A tryptophan sits amid aspartates and a glutamate at this site on a nuclear transport factor 2 family protein from Mycobacteriales. The binder is an antibody Fv. Every structure here is computed, and every effect on binding is a prediction rather than a measurement.

Target: MTLDLRHIASMFYDAVAGGDVPALREVVSSSFAEDAWLRRPESLPGGGVCDGRDHILAFMEKAVGKVPLVVRAIDVNGAGTEAYAHIEITLGETSTSALEWWSYAGGQVVSVKAFYWDTAAMVGAG

Starting design: VH: EVQLVESGGGLVQPGGSLRLSCAASGFAIDDYIMHWVRQAPGKGLEWVAYINTDDGGTDYADSVKGRFTISADTSKNTAYLQMNSLRAEDTAVYYCSRTRIDFGRLFLFRYWGQGTLVTVSS VL: DIQMTQSPSSLSASVGDRVTITCRASQAIDDYLAWYQQKPGKAPKLLIYAADILRSGVPSRFSGSGSGTDFTLTISSLQPEDFATYYCQSYYNGATFGQGTKVEIK

In silico complex, binder last:
């Protein structure tokens, strides 16, 4: 059965926040396109693009349980093809709000792009 | 399932022409850059051309510029390579592949067709 | 233009051997380096990308390392199905392939 975008994004964030590596691996492996991409601001440590599901998983597995995260809202468009997640994240000692833009096509997540309210403050945090 | 099927290869004399087709299924080519990559018998791989289906932008390897034209027909979900003024050194298996438009010029080839053989010989 | 040089051009090895293939880029390409396996009469198969990311379904005996200009593909314990030709490819601003390394049965 194909999960909708809201459920996929929720499961993803729950896994990240809960430090649940097996759950993260399951969500990414079952719901992301093989050539999906994840993009964070290039100025951040580890920033830029993860080009591919395997790359996304490798990157995220390093972050699981080490990046405090609170989901404030997930808005999905009427067609279920775009989602905008409002989250709070902490890198090291520095926190910021962020928006993450999810795109979904052909029953799979195709991209996630992160926008940080205060990217400059996050550069030194790591 | 992403599938790419090349066709149109065959035997042609030097100076002749062939048109190759790459029929795509499991995805719409509208969202991708379509590529041709070739391999001469017993040799390595050489990127040949791309077309960005979004803006119609194309580029070619120096070895084929002016002789080859890549195109796409999104209504048929098919990319094409028109090869003119063929030379013996164009003899190769021709593969097609796709990359995401969002990656620009990061040409990483996850999916390949079976290839179609072009032989240019007197 | 980026040039990719592989070493060696060919090698002979026995099942169980550790095999190492190197690839050098003529300029820095960050980690935009892929490794492909190709068997006779078949299309190339992507094994590793981003220098060290193993594609799903590729056996864990394959690994990649390196960044910048010097890259390595390692097969930790060669299996009968690994006898093939291996290509590196830069995908930094285009696509350039190495000349290939043929791995043969000793």
């Amino acid at each position: 059965m194909t999960l909708d975008l809201r459920h996929i994004a929720s499961m993803f964030y729950d896994a990240v926040a809960g430090g649940d590596v097996p759950a993260l691996r399951e969500v990414v492996s079952s719901s992301f396109a093989e050539d999906a991409w994840l993009r964070r601001p290039e100025s951040l440590p580890g920033g830029g693009v993860c080009d591919g599901r395997d790359h996304i998983l490798a990157f995220m597995e390093k972050a699981v349980g080490k990046v405090p995260l609170v989901v404030r809202a997930i808005d999905v468009n009427g067609a279920g093809t775009e989602a905008y997640a409002h989250i709070e994240i902490t890198l090291g000692e520095t926190s910021t709000s962020a928006l993450e833009w999810w795109s979904y096509a052909g029953g799979q997540v195709v991209s996630v792009k992160a926008f940080y309210w205060d990217t400059a403050a996050m550069v030194g945090a790591g | 399932e992403v599938q790419l099927v090349e066709s149109g290869g065959g035997l042609v004399q030097p100076g002749g022409s062939l048109r190759l087709s790459c029929a795509a299924s499991g995805f719409a080519i509208d969202d991708y850059i379509m590529h041709w990559v070739r391999q001469a018998p017993g040799k390595g791989l050489e990127w040949v051309a791309y077309i960005n289906t979004d803006d119609g932008g194309t580029d070619y390897a120096d070895s084929v510029k002016g002789r080859f034209t890549i195109s796409a027909d999104t209504s048929k979900n098919t990319a094409y390579l028109q090869m003119n003024s063929l030379r013996a050194e164009d003899t190769a298996v021709y593969y097609c592949s796709r990359t995401r438009i969002d990656f620009g010029r990061l040409f990483l080839f996850r999916y390949w067709g079976q290839g179609t053989l072009v032989t240019v010989s007197s | 233009d980026i040039q990719m040089t592989q070493s060696p051009s060919s090698l002979s090895a026995s099942v169980g051997d550790r095999v190492t293939i190197t690839c050098r880029a003529s300029q820095a390409i960050d980690d935009y380096l892929a490794w492909y396996q190709q068997k006779p009469g078949k299309a190339p198969k992507l094994l590793i990308y981003a220098a060290d990311i193993l594609r799903s379904g590729v056996p864990s005996r394959f690994s990649g390392s390196g960044s910048g200009t010097d890259f390595t593909l390692t097969i930790s314990s060669l299996q009968p199905e690994d006898f093939a030709t291996y290509y590196c490819q830069s995908y930094y601003n285009g696509a350039t392939f190495g000349q290939g390394t043929k791995v043969e049965i000793k």

Numbering is sequential along each chain. Binder residues are marked heavy-chain or light-chain; all others are the target's. Each step is compared with the current lead, initially the starting design.

## Step 1

Q: What do heavy-chain R110G and light-chain I53L and S56P do?

A: The design ranks far worse, with no reliable pose. The original side chains lie against Glu34, Asp35, Asp54 and His55. Proline also lacks a backbone NH, which may disrupt light-chain Ser56's hydrogen bond to Asp54.

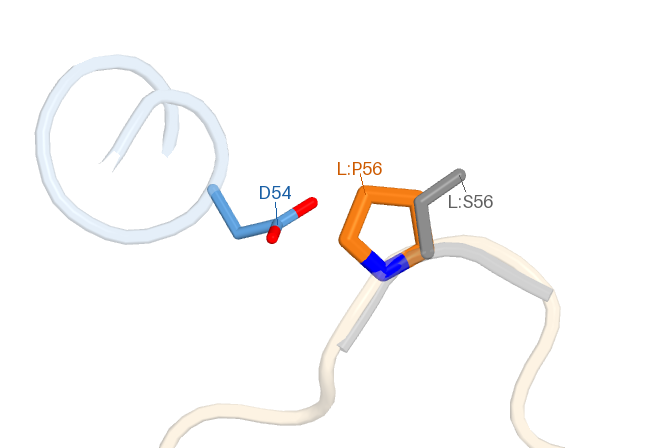
Light-chain S56P overlaid on the earlier pose near Asp54, with old side chain gray, new orange and target blue. These views use one predicted model apiece and draw its polar contacts as dashes; only those that persist from model to model count as bonds in the text.

## Step 2

Q: How do heavy-chain L106R and light-chain Y49L fare?

A: They rank better and become the current lead. In CDR-H3, the arginine grazes Val49 and Asp51, where leucine had no steady contact. The framework tyrosine's hydrogen bonds to Asp54 and His55 disappear, while light-chain Ile53 reaches Ala58. Added positive charge may suit this acidic surface, but neither replacement is isolated.

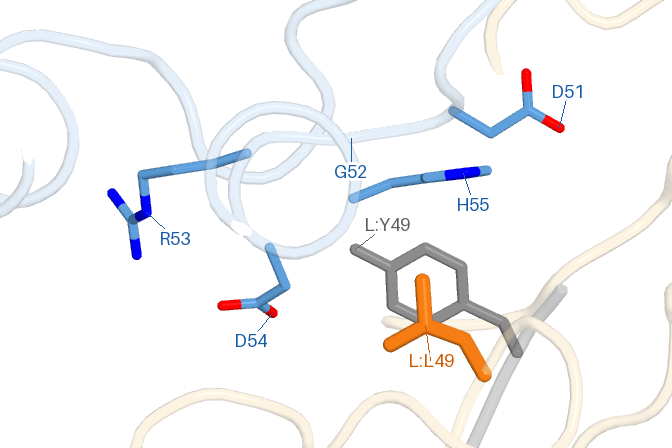
Light-chain Y49L beside Asp51, Asp54 and His55.

## Step 3

Q: What about heavy-chain R100Y and R110L with light-chain R55H?

A: This ranks far worse, and the model cannot place it confidently. The arginines being replaced all contact Glu34 or Asp35, so lost charge complementarity is a plausible cause.

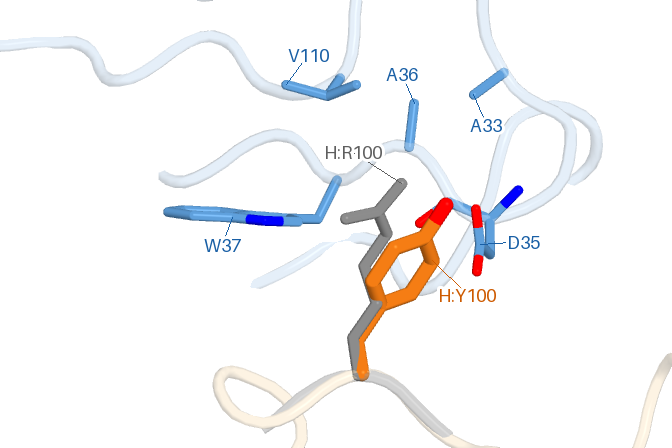
Heavy-chain R100Y overlaid on the earlier pose near Asp35, Trp37 and Val110.

## Step 4

Q: What follows from heavy-chain Y111K and light-chain R55N?

A: The pair ranks far worse. Lysine forms a salt bridge to Glu34 in place of tyrosine's hydrogen bond and packing, while asparagine loses the arginine's bridge to that residue. Charge partners apparently are not interchangeable here.

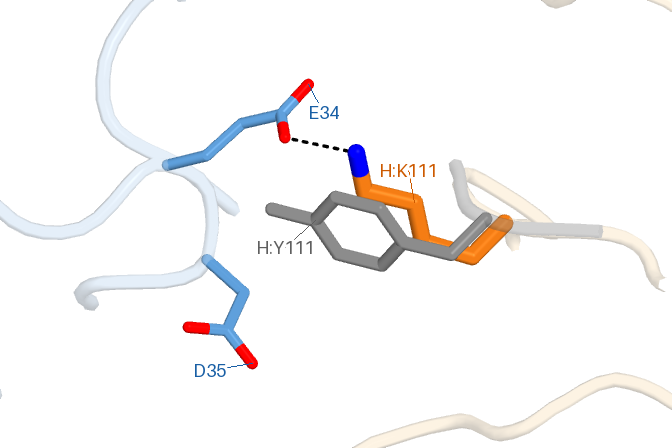
Heavy-chain Y111K beside Glu34 and Asp35.

## Step 5

Q: And heavy-chain Y32N and R106N with light-chain R55Y?

A: The result ranks far worse, its pose uncertain. Both heavy-chain residues were only in light contact, making light-chain Arg55's salt bridge to Glu34 the likeliest loss.

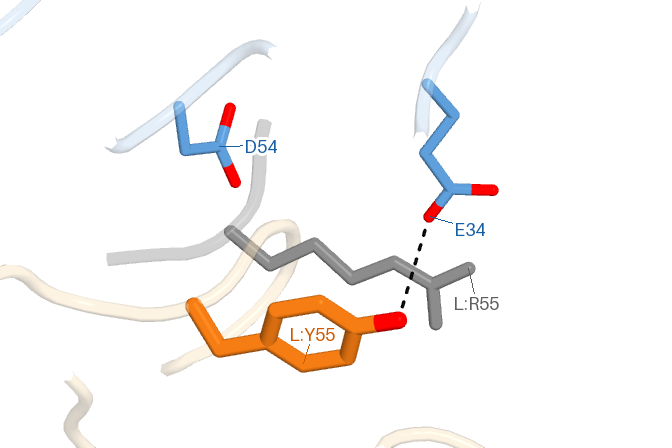
Light-chain R55Y near Glu34 and Asp54.

## Step 6

Q: Where do heavy-chain R106I and R110K leave the design?

A: It ranks far worse. Isoleucine packs against Val49, and lysine bridges Asp35 and Asp51 but leaves Glu34. Heavy-chain Arg100 loses its hold on Asp35, so the new salt bridges may merely displace existing contacts.

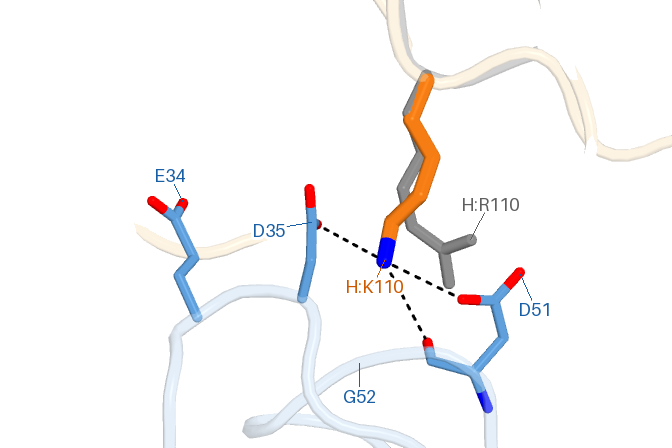
Heavy-chain R110K near Glu34, Asp35 and Asp51, with the old binder overlaid on the new pose.

## Step 7

Q: What does heavy-chain R110F do alone?

A: It ranks better and is carried forward. Phenylalanine keeps the packing against Glu34 and Asp35 while giving up a hydrogen bond to Asp51's backbone. A broad, rigid ring probably covers this loop better than a flexible charged chain does.

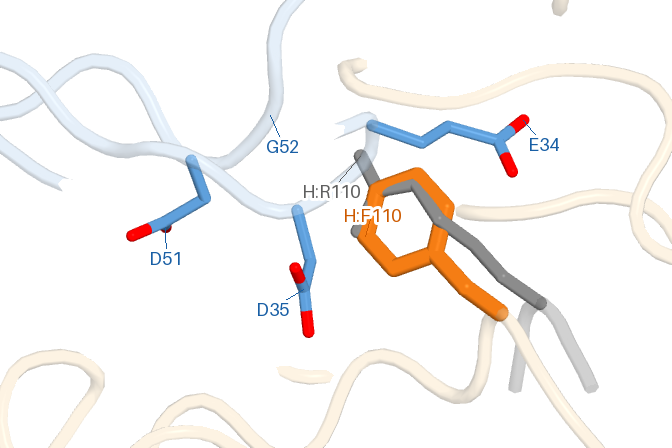
Heavy-chain R110F beside Glu34, Asp35 and Asp51.

## Step 8

Q: How do heavy-chain F103Q and L108K combine with light-chain A50H?

A: Together they rank far worse. Glutamine keeps phenylalanine's contacts with Trp37 and Asp51 but not Asp35, and histidine meets His55 as alanine did. Lysine gains a salt bridge to Asp51 as heavy-chain Arg106 loses one, suggesting competition.

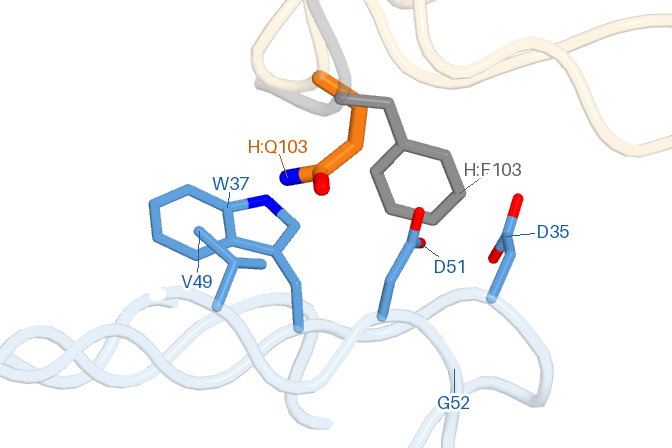
Heavy-chain F103Q near Asp35, Trp37 and Asp51.

## Step 9

Q: What comes of heavy-chain D102V and F110D with light-chain S56D?

A: They rank far worse, and no dependable pose emerges. The old residues contact Trp37, the Glu34–Asp35 loop and Asp54, respectively. The new aspartates would face acidic residues, so repulsion is likely.

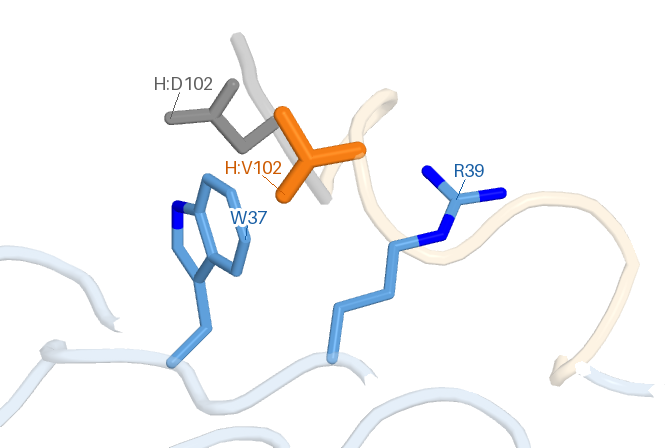
Heavy-chain D102V near Trp37 and Arg39.

## Step 10

Q: How about heavy-chain R106I and F110K with light-chain L49Y?

A: This combination ranks far worse. Lysine takes over the Asp51 salt bridge from arginine, and tyrosine hydrogen-bonds to the backbone of Asp51 and His55. Those bonds seem not to repay the lost ring on Glu34 and Asp35, or heavy-chain Tyr111's lost bond to Glu34.

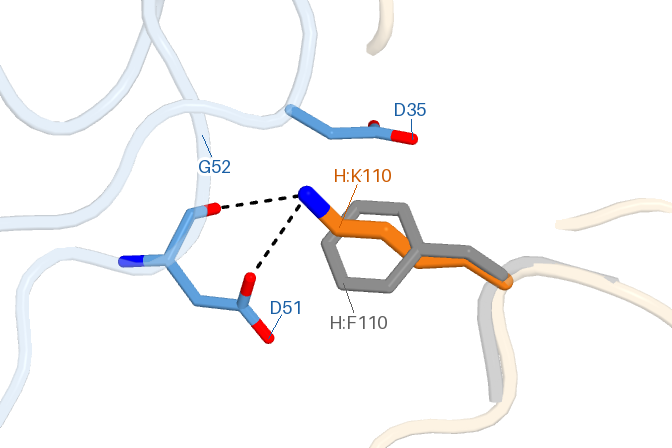
Heavy-chain F110K near Asp35 and Asp51, with the old binder overlaid on the new pose.

## Step 11

Q: What happens with heavy-chain T99N and F103T plus light-chain Y32K?

A: The design ranks better and becomes the current lead. Asparagine, like the threonine before it, has no steady contact, and lysine brushes Val49 where tyrosine brushed Asp51. The new threonine gives up phenylalanine's packing on Asp35, Trp37 and Asp51. Heavy-chain Arg106 now rests on Trp37 and heavy-chain Leu108 on Asp51, perhaps using the freed room, though no single replacement can be credited.

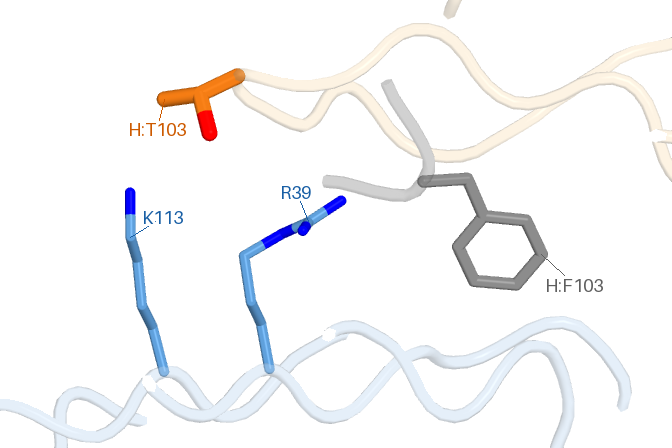
Heavy-chain F103T near Arg39 and Lys113, with the old binder overlaid on the new pose.

## Step 12

Q: What do heavy-chain R100K and Y111P do alongside light-chain L54I?

A: They rank far worse, without a trustworthy pose. The light-chain leucine only skims Asp54. Likelier causes are losing arginine's flat group against Trp37 and Val110, or tyrosine's hydrogen bond to Glu34.

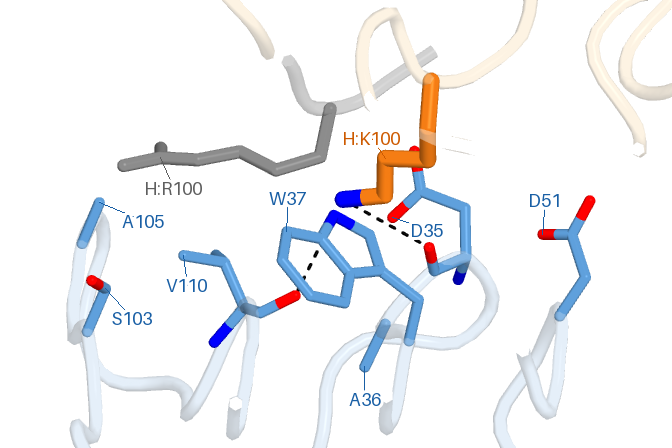
Heavy-chain R100K near Asp35, Trp37 and Val110.

## Step 13

Q: How does light-chain Y91N compare?

A: It ranks about the same and is not kept. Asparagine mostly withdraws from Asp51, and heavy-chain Asp102's salt bridge to Arg39 lapses. Neither contact appears essential.

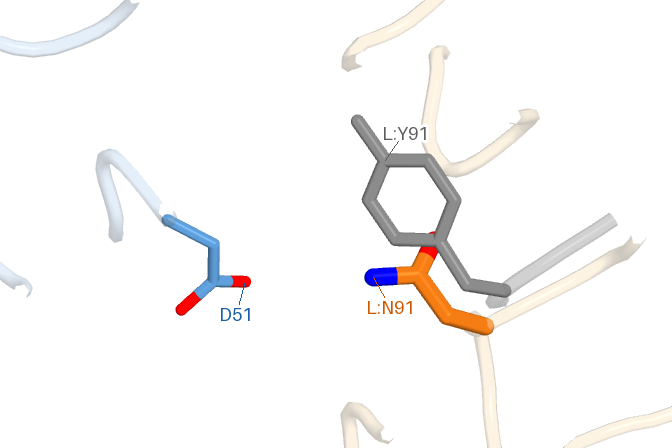
Light-chain Y91N beside Asp51.

## Step 14

Q: And heavy-chain L108K by itself?

A: It ranks far worse. Lysine keeps leucine's packing on Asp51 and adds a hydrogen bond to its backbone, while heavy-chain Tyr111 leaves Asp35. The contacts explain this poorly; shielding a charge from water without a salt bridge may be costly.

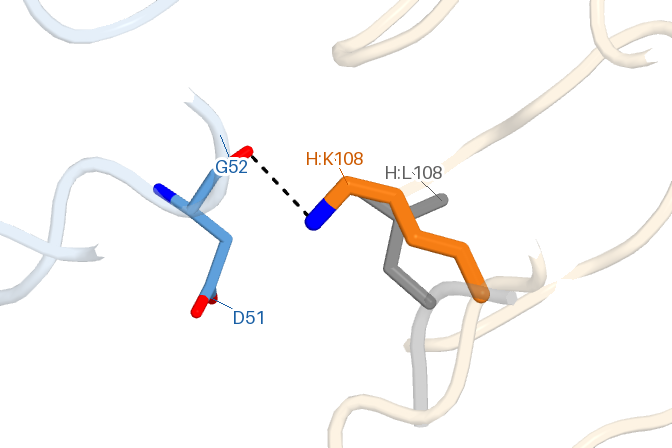
Heavy-chain L108K beside Asp51 and Gly52.

## Step 15

Q: What is the effect of heavy-chain R106P?

A: The ranking is essentially level, and the current lead stays. Arginine's packing on Trp37 and salt bridge to Asp51 vanish, but heavy-chain Thr103 picks up both partners, which may compensate.

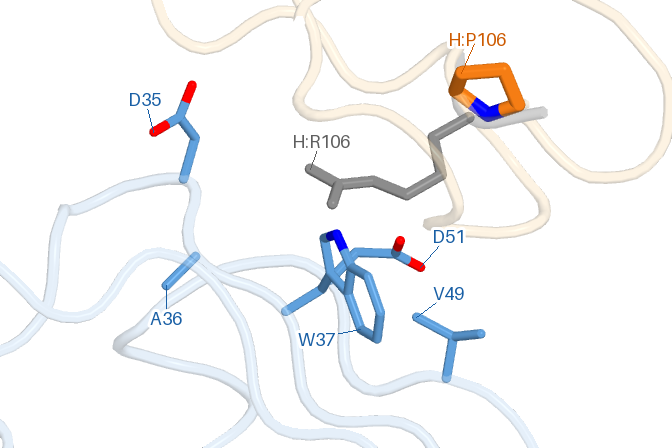
Heavy-chain R106P near Trp37, Val49 and Asp51.

## Step 16

Q: What about heavy-chain R98Q and F110L with light-chain R55S?

A: The variant ranks far worse. The replaced arginines' salt bridges to Asp35 and Glu34 are gone, and leucine covers that loop without reaching Gly52 as phenylalanine does. A new bridge from heavy-chain Arg100 to Asp35 apparently cannot offset this.

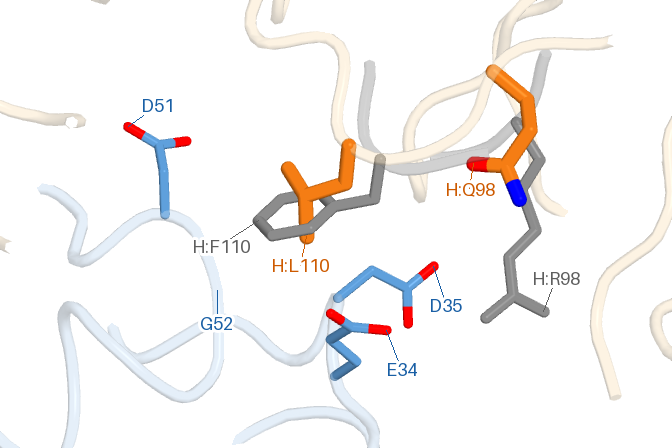
Heavy-chain F110L and R98Q near Glu34, Asp35 and Gly52.

## Step 17

Q: How do heavy-chain F110L and light-chain I53D fare?

A: They rank far worse, leaving the pose unresolved. Leucine offers the acidic loop less surface. Aspartate replaces a hydrophobic side chain lying on Asp54, His55 and Ala58, and probably repels Asp54.

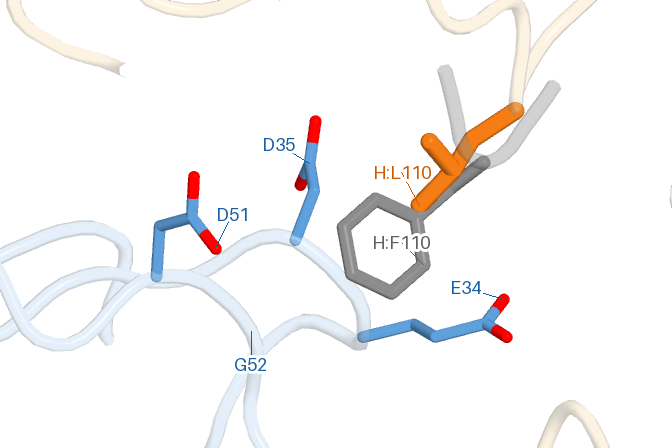
Heavy-chain F110L near Glu34, Asp35 and Gly52.

## What the target wants

The best design comes from step 11 and ranks far better than the start, with a confidently predicted interface. It carries heavy-chain T99N, F103T, L106R and R110F, and light-chain Y32K and Y49L.

Final design: VH: EVQLVESGGGLVQPGGSLRLSCAASGFAIDDYIMHWVRQAPGKGLEWVAYINTDDGGTDYADSVKGRFTISADTSKNTAYLQMNSLRAEDTAVYYCSRNRIDTGRRFLFFYWGQGTLVTVSS VL: DIQMTQSPSSLSASVGDRVTITCRASQAIDDKLAWYQQKPGKAPKLLILAADILRSGVPSRFSGSGSGTDFTLTISSLQPEDFATYYCQSYYNGATFGQGTKVEIK

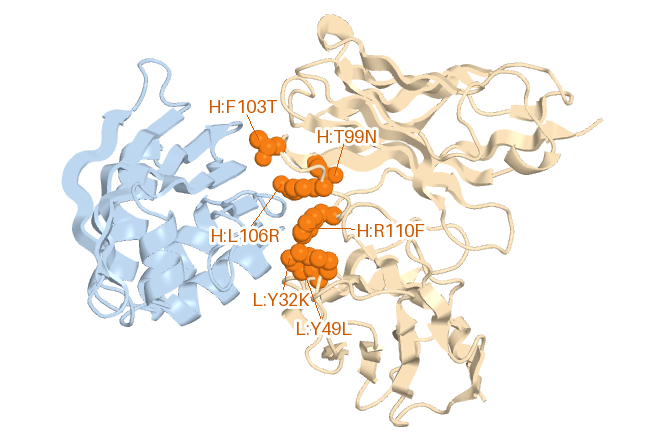
The final complex, with target pale blue, binder pale orange and changed side chains as orange spheres.

The predictions favor covering Glu34 and Asp35 with heavy-chain Phe110, supported by salt bridges from heavy-chain Arg98 and light-chain Arg55 and a hydrogen bond from heavy-chain Tyr111. They favor keeping heavy-chain Arg100 and Asp102 against Trp37, and hydrophobic light-chain Ile53 and hydrogen-bonding Ser56 at the Asp54 helix. Apart from the phenylalanine, these preferences rest on contacts and combined replacements.

Beside Asp51, heavy-chain position 108 prefers leucine to lysine, while heavy-chain 106 and light-chain 91 each tolerate a replacement. The predictions argue against placing aspartates opposite the target's acids, removing light-chain Arg55, or adding lysines simply because the surface is negative.